Researcher: The binder covers a surface of phosphoglycerate mutase where loops and helices present a mix of charged side chains, nonpolar patches and exposed backbone.

The target sequence is: MRRVIVWRHGETAHNAGGVFQGQLDTELSERGHEQARRAARVLAGRGAQRLVSSDLRRARQTASELAAVSGLEVEPDERLREIHVGRWQGLTHAEVTSRYPQAQLALERGEDVVRGETGERLADVAARTLAAFEDVVAGLHEHGTAVLATHGLATRALVCAVVGLDVAQASQALVGLRNCHWADLVEHPTGWRLEKWNTGAPDADATGTIAHPVP

The starting minibinder, 65 residues long, is: NDDADFLISFLRNFASLDDFRNSGLSADDLADWVLDRYYNIFGVDFNFDDDQFEEFADMLEDFLR

Backbone model:
Amino acid sequence: MRRVIVWRHGETAHNAGGVFQGQLDTELSERGHEQARRAARVLAGRGAQRLVSSDLRRARQTASELAAVSGLEVEPDERLREIHVGRWQGLTHAEVTSRYPQAQLALERGEDVVRGETGERLADVAARTLAAFEDVVAGLHEHGTAVLATHGLATRALVCAVVGLDVAQASQALVGLRNCHWADLVEHPTGWRLEKWNTGAPDADATGTIAHPVP
Amino acid sequence: NDDADFLISFLRNFASLDDFRNSGLSADDLADWVLDRYYNIFGVDFNFDDDQFEEFADMLEDFLR
């Protein structure tokens, strides 16, 4: 029974906040590194065979924390990148809403539009992340586990493609993965199953620092 | 603040505001929900620090009164 853990990167730097990052190569914040270290300690106990990461820095930096405690090498794969947002890249939410009001309304209604004229739909992300998933699984031992370090929208697109869920319905029914949280996919005789969604390490609030109250 | 005002405007475009008033959610839980919904739809993190988050939660509480 093979297993794939799909792991969202940690928090990015505040100067990237409120911006359509897409494939902009932003870095983890200090808190993002702390999140990744805590998650890595939990994930190290899973005995993963492979650690494959989006080649974007925020994902590689997250995966490197697991590499450091597990001895795994980080295998980069650009197919695990976040959705490409095209001309929205680097724009604020307000700028995109002002310039692309019809696209914003369509996304609010659950329609899968091409982002930023030249970017991707979630269907495109699903296709390329699923291809990466299949290649990684083909290299696993019969009971092997892989960790895929990737992004929030990419995780939902991939998980829906693997288990056969409609992405629009999943967007309504599932909470988003929090930073450094993960999904667990398990191979069953009849197909892959989503065993866990939005799993994370315990918060380290013993120091008095409070994470935002997000489930 | 400009982000918080924007997110409150975004909330108006969703389900009935009465659903949120009747939910029993704290202002903090609602703020997390709004941020999560926005990320799920658009893929944008706001990366609020603790003060920004508290301000947003307070503004939401006032808005729903």

Modeller: Every structure and change in binding here is a computational prediction, not an observation. Each variant makes replacements in the best binder so far, called the reference, and is compared with it.

Researcher: Would D36I, D45N and F48Q leave the binder holding the target any differently from the starting design?

Modeller: Yes, far more weakly, by prediction. In the reference, binder Asp36 in helix 3 hydrogen-bonds to the target's Gly176 backbone. In the following loop, Asp45 forms a salt bridge with target Arg8, and the Phe48 backbone bonds to target His212. The variant cannot be placed reliably, so lost polar pairing is only a possible cause.

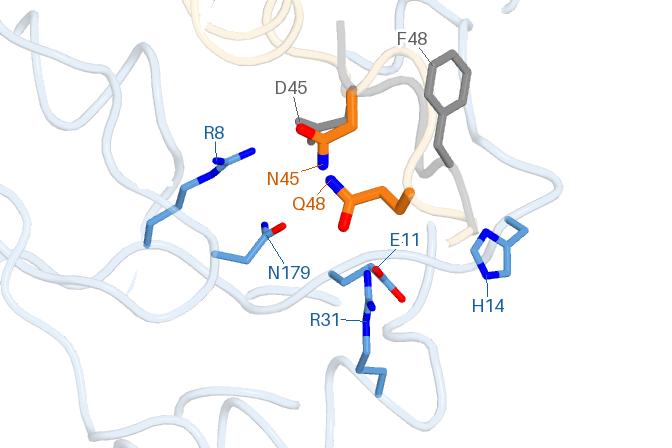
D45N and F48Q overlaid on the reference pose near target Arg8, His14 and Asn179, with old side chains gray, new ones orange and target residues blue. In every panel, a dashed line is a polar contact in that particular model; some don't hold up in repeat predictions, and the text doesn't count them.

Researcher: What happens to binding in the variant with D32H and F42V?

Modeller: It likely goes down. Binder Phe42, in helix 3, lies against target Phe20, Gln104, Leu107 and Glu108, while the smaller valine reaches only Phe20 and Glu108. Binder Ile41 also leaves target Leu107, and His32 gives up the aspartate's contact with target Pro213. Either replacement could be responsible.

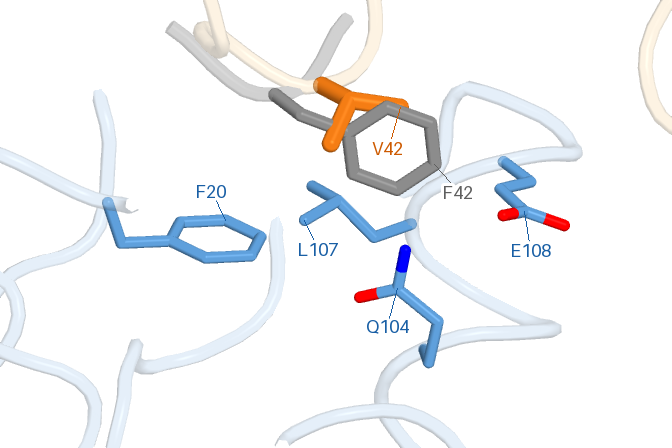
F42V beside target Phe20, Gln104, Leu107 and Glu108.

Researcher: True or false: Y39W with V44M would cost the binder some binding.

Modeller: True, predicted binding is lost. Tryptophan in helix 3 keeps the tyrosine's contacts with target Arg8 and Gly152, but not its hydrogen bond to Glu82. Methionine in the loop adds target His93, yet binder Asp36 and Phe46 slip off target Val175 and Gly18, respectively. The larger side chains may unsettle their neighbours.

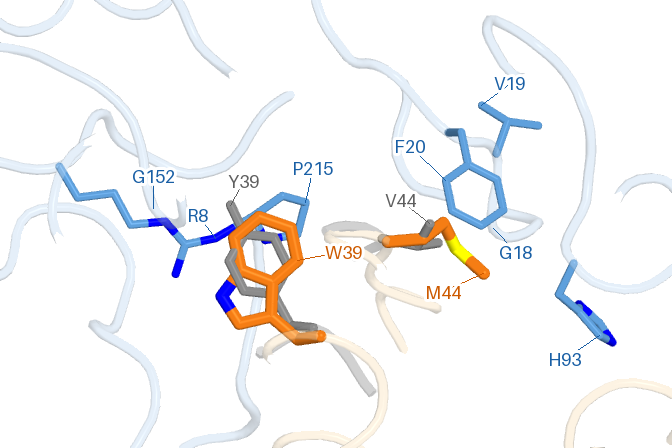
Y39W and V44M among target Arg8, Phe20, His93 and Gly152.

Researcher: Would D29L and D45Y change how strongly the binder binds?

Modeller: Yes, it is expected to bind much more weakly. Position 29 in helix 3 has no lasting target contact either way. Tyr45 only grazes target Asn15, abandoning the salt bridge to Arg8 and the backbone hydrogen bond to Gly18. That suggests a negative charge beside the arginine helps anchor the binder's loop.

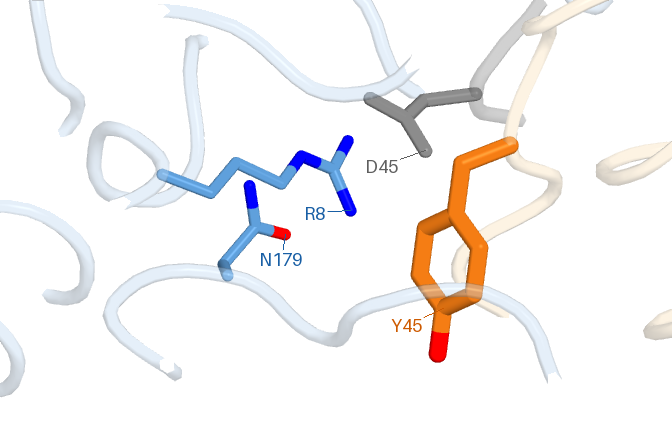
D45Y near target Arg8 and Asn179.

Researcher: What happens to binding with D3E and F42N?

Modeller: It likely goes up, and this variant becomes the reference. Binder Asn42 still meets target Phe20 and now hydrogen-bonds to Gln104, so an amide may suit this partly polar patch. Glu3 in helix 1 rests against target His93, where aspartate made a hydrogen bond. Binder Asn13 and Phe14 also engage target Glu108, and binder Tyr39 bonds to target Arg8. Neither replacement can be credited alone.

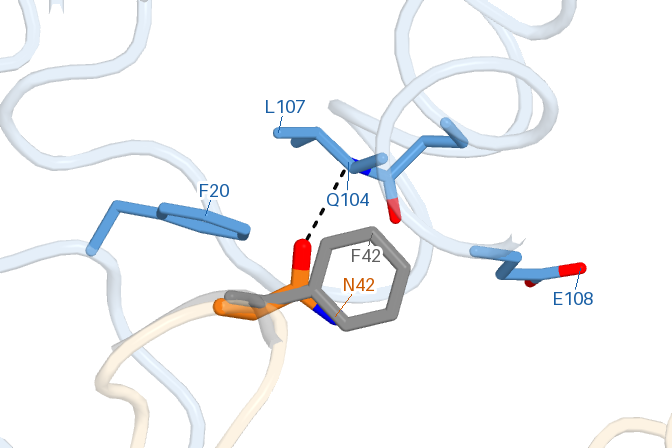
F42N beside target Phe20, Gln104, Leu107 and Glu108.

Researcher: True or false: F6W with D50K would weaken binding.

Modeller: True, and the computed loss is large. Trp6 in helix 1 keeps the contacts with target His93 and Thr97 and even adds a hydrogen bond to His93. However, Lys50 in helix 4 loses the aspartate's contact with target Val214, and binder Phe14 leaves target Glu108. An added hydrogen bond need not improve the whole interface.

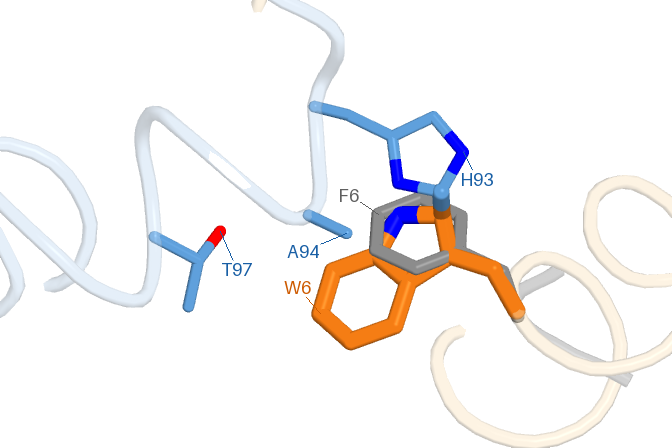
F6W next to target His93, Ala94 and Thr97.

Researcher: Would a variant with D29M, R37S and D50M bind any differently from the reference?

Modeller: Yes, far more weakly in the prediction, with no dependable bound arrangement. In the reference, binder Arg37 in helix 3 hydrogen-bonds to the target's Ser171 backbone, Asp50 touches target Val214, and Asp29 has no stable partner. Serine may be too short to substitute for arginine, though all these replacements also remove charges.

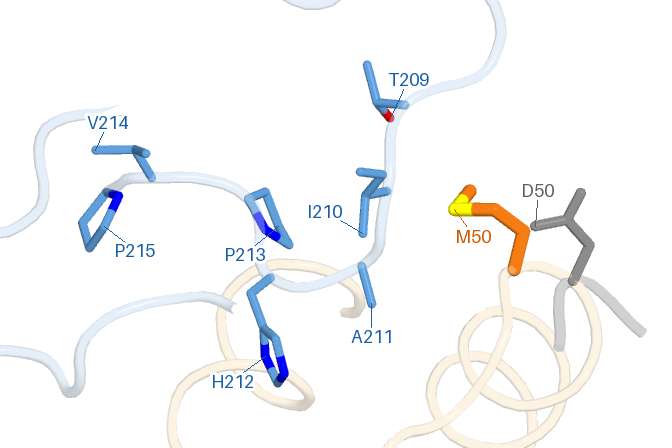
D50M alongside the target stretch from Thr209 to Pro215.

Researcher: What happens to binding when F14R, Y39Q and N40S come together?

Modeller: It likely drops sharply. Arg14 in helix 1 gains a salt bridge to target Glu108, but Gln39 loses the tyrosine's hold on target Arg8 and Gly152. Binder Asn40 hydrogen-bonds to target Arg156 and the backbone of Ser171 and Leu174, whereas serine merely brushes that area. The binder shifts, plausibly because helix 3 has lost its anchors.

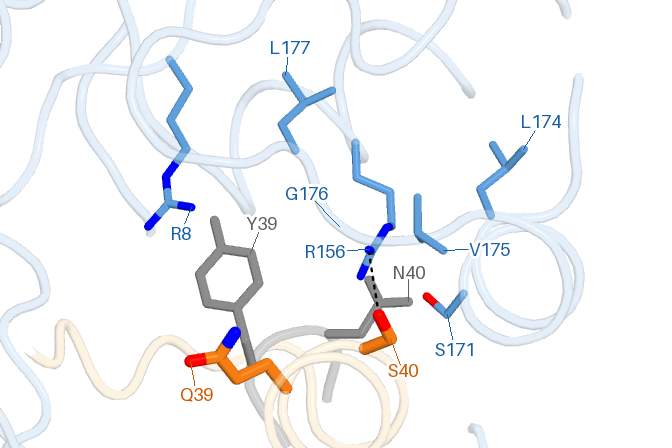
N40S and Y39Q near target Arg8, Arg156, Ser171 and Leu174.

Researcher: True or false: Y38Q with N40R would cost some binding.

Modeller: True, modelled binding falls steeply. These helix 3 replacements remove the ring lying against target His93 and the compact amide bonded to target Arg156. A new arginine might be repelled by Arg156, but the variant's placement is too uncertain to confirm that.

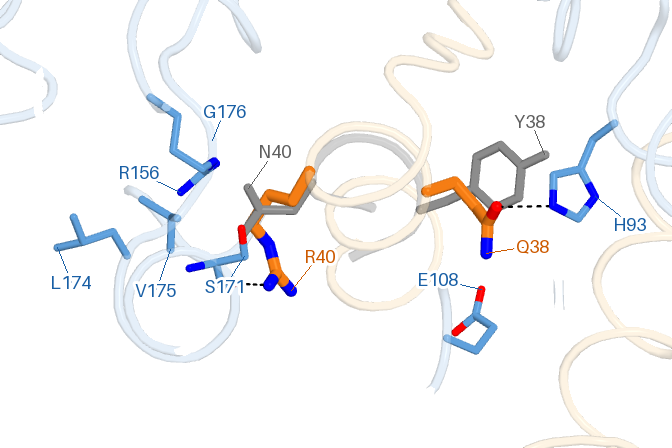
N40R and Y38Q with target His93, Arg156 and Ser171.

Researcher: Would N13R and D32E leave the binder binding any differently?

Modeller: Yes, more strongly, as predicted, and both carry forward into the reference. In helix 1, Arg13 turns a hydrogen bond with target Glu108 into a salt bridge. Binder Asp32 only skims target Ile210 through His212, while the longer glutamate hydrogen-bonds to His212 and meets Pro213. Charge pairing and extra reach may both contribute.

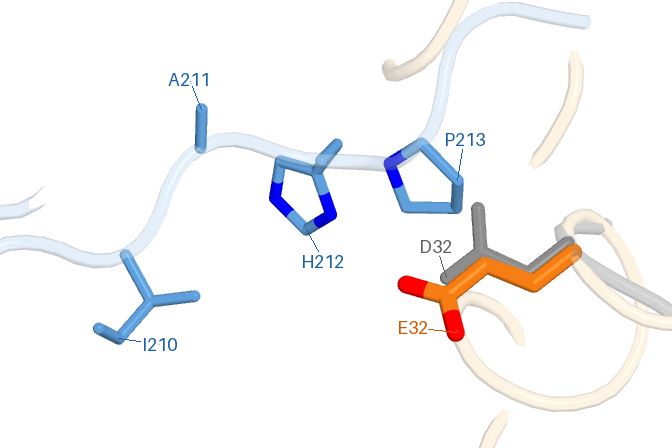
D32E beside target Ile210, Ala211, His212 and Pro213.

Researcher: What happens to binding in the F6S and Y39F variant?

Modeller: It likely declines. Binder Ser6 hydrogen-bonds to target His93 and touches Ala94, but lacks the ring's contact with Thr97. Binder Phe39 stays against target Arg8 and Gly152 and adds Gly176, while the tyrosine's hydrogen bonds disappear. This variant alone cannot tell us which loss matters.

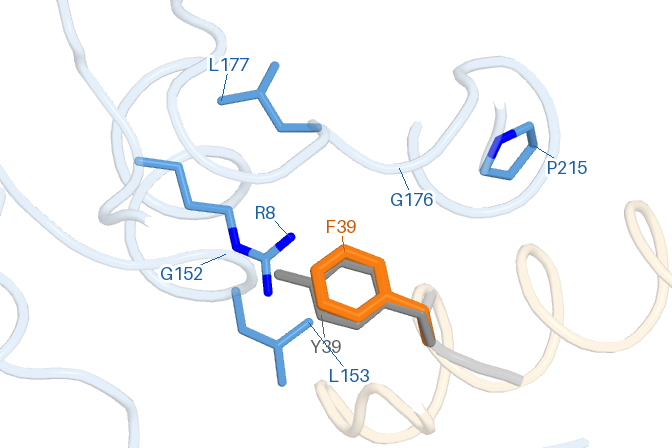
Y39F among target Arg8, Gly152 and Gly176.

Researcher: True or false: F10N with E32F would reduce binding.

Modeller: True, some binding is predicted to be lost. In helix 1, Phe10 leans on target Glu108, and asparagine makes no lasting contact in its place. Binder Phe32 keeps target Pro213, but its ring cannot supply the glutamate's hydrogen bond to His212. A new contact between binder Asn42 and target His93 apparently does not compensate.

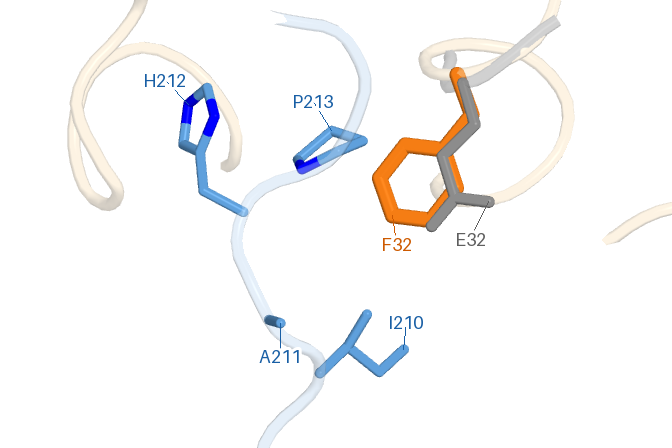
E32F near target His212 and Pro213.

Researcher: Would N40L and N47Q alter the binder's hold on the target?

Modeller: Yes, the computed hold is much weaker. Binder Leu40 sits against target Arg156 and Gly176 without any of the asparagine's hydrogen bonds, which suggests that filling this polar site is insufficient. In the binder's loop, Gln47 bonds to the target's Thr12 backbone but loses contact with Gly17, so it may share the blame.

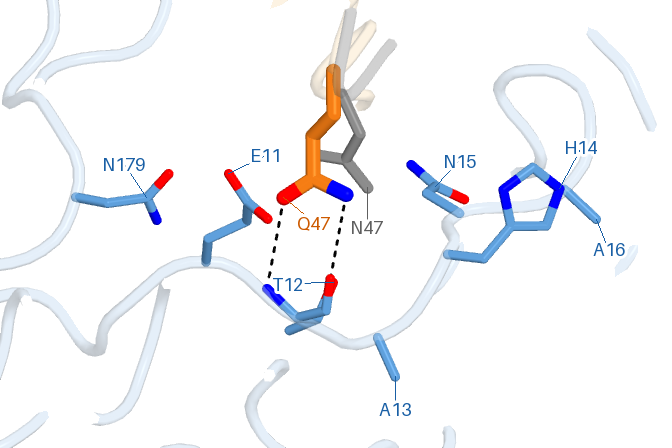
N47Q beside target residues Glu11 through Ala16.

Researcher: What happens to binding with F6A and F46Y?

Modeller: It likely goes down a long way. Binder Ala6 touches target His93 and Ala94 but no longer Thr97. Tyr46 in the loop stays by target Gly18 and now hydrogen-bonds to His93, yet binder Asp45 loses its backbone bond to Gly18, and binder Asn47 leaves target Gly17. These losses seem to outweigh new bonds from binder Glu3 to target Thr92 and Ala94.

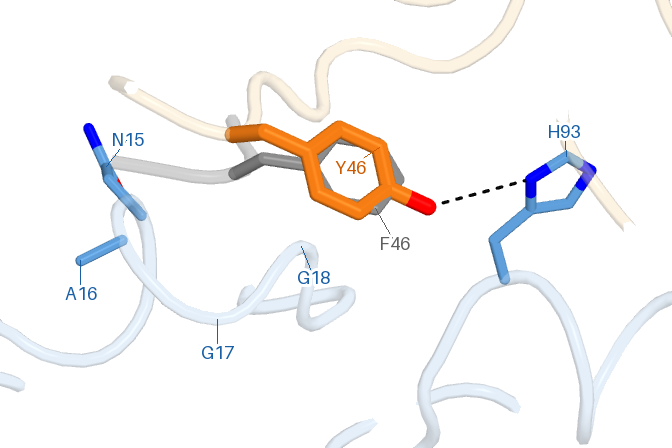
F46Y with target Gly17, Gly18 and His93.

Researcher: True or false: F6S with R37Q would cost the binder some binding.

Modeller: True, the expected loss is large. Binder Ser6 keeps target His93 but not Thr97, and Gln37 lacks the hydrogen bond that arginine makes to target Gln172 in this reference. Binder Phe14 and Phe46 also part from target Glu108 and His93, respectively, although binder Tyr38 gains a bond to His93. Both shorter side chains may lack the necessary reach.

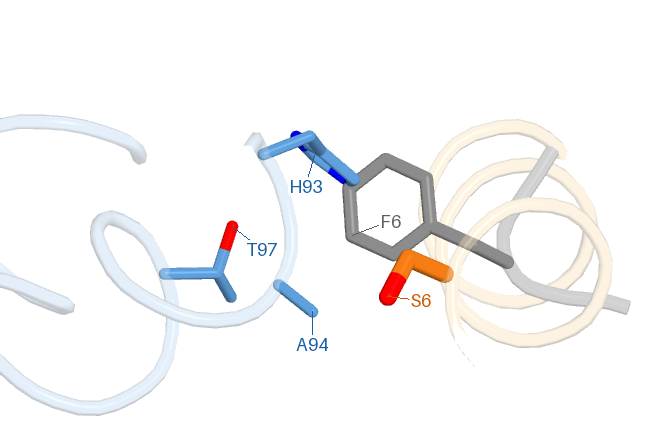
F6S next to target His93, Ala94 and Thr97.

Researcher: Would F14I, Y39F and D50E leave binding any different from the reference's?

Modeller: Yes, it is predicted to be stronger, making this the reference. Binder Ile14 touches target Glu108 as phenylalanine does, and neither acid at position 50 holds the target steadily. Binder Phe39 again gives up hydrogen bonds, keeps target Arg8 and Gly152, and adds Gly176. The hydroxyl therefore looks dispensable, which casts suspicion on F6S in the earlier pairing. The contacts do not clearly explain the gain.

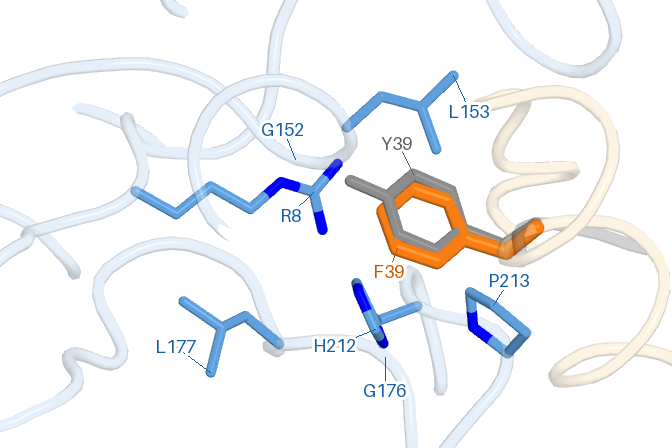
Y39F surrounded by target Arg8, Gly152, Leu153 and Gly176.

Researcher: What happens to binding in the E32L and R37V variant?

Modeller: It likely weakens. In this reference, binder Glu32 only grazes target Pro213, and leucine does the same. The clearer change is at binder position 37, where arginine hydrogen-bonds to the side chain and backbone of target Ser171. Short, nonpolar valine makes no stable contact, which probably contributes to the loss.

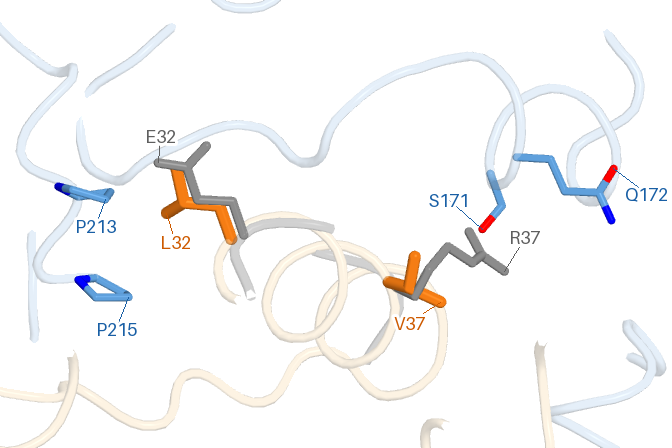
E32L and R37V near target Ser171, Gln172 and Pro213.

Researcher: True or false: R13F with F39L would sacrifice some binding.

Modeller: True, predicted binding falls greatly, and no trustworthy pose emerges. Binder Phe13 cannot form the arginine's salt bridge with target Glu108, and Leu39 lacks the flat ring that lies against target Arg8, Gly152 and Gly176. Either loss could matter.

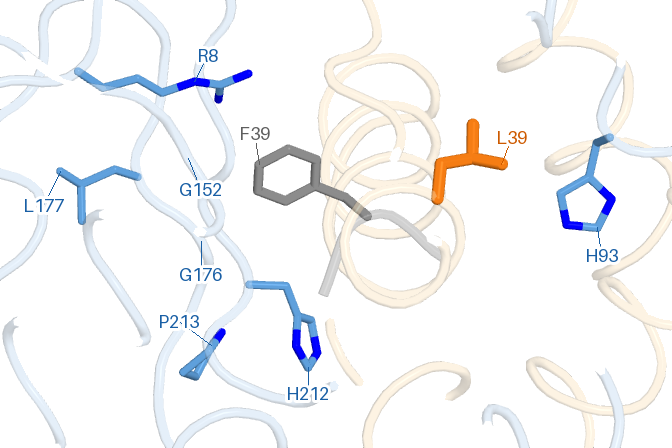
F39L among target Arg8, Gly152 and Gly176.

Researcher: Which design is best overall?

Modeller: The one carrying D3E, N13R, F14I, D32E, Y39F, F42N and D50E. It is predicted to bind far better than the start, with a confidently modelled interface.

Its sequence is: NDEADFLISFLRRIASLDDFRNSGLSADDLAEWVLDRYFNINGVDFNFDEDQFEEFADMLEDFLR

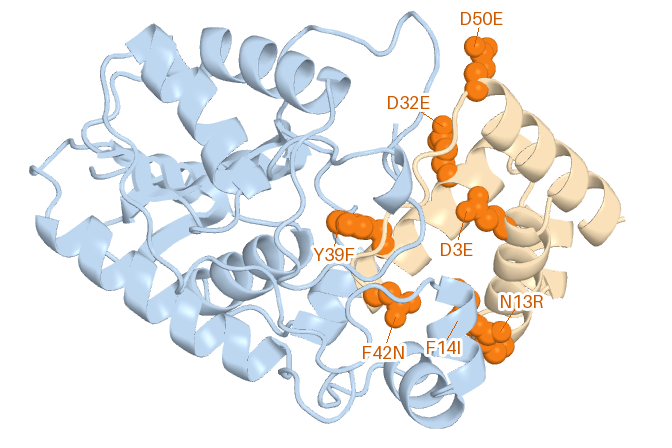
The final complex, with the target pale blue, the binder pale orange and side chains that differ from the start as orange spheres.

Researcher: What does this target want from a binder?

Modeller: The predictions favor an interface centred on helix 3 and the following loop, though the replacements come in groups, so individual roles are inferred. In helix 3, they favor phenylalanine or tyrosine at 39 against target Arg8, and Asn40 bonding to target Arg156 and nearby backbone. Binder Asp36, Arg37 and Asn42 supply hydrogen bonds to target Gly176, Ser171 and Gln104, respectively. In the loop, they favor acidic Asp45 opposite target Arg8 and compact Val44 against target Phe20.

Around that core, they favor the binder's aromatic Phe6, Tyr38 and Phe46 at target His93. Target Glu108 is best served by a positive binder Arg13, flanked by nonpolar Phe10 and Ile14.

The changes to avoid are those found in variants with weaker predicted binding: shrinking binder positions 6 or 37, removing the ring at 39, replacing Asn40, or neutralizing Asp45. Extra bulk or a new hydrogen bond is also a poor trade when it comes with lost contacts nearby.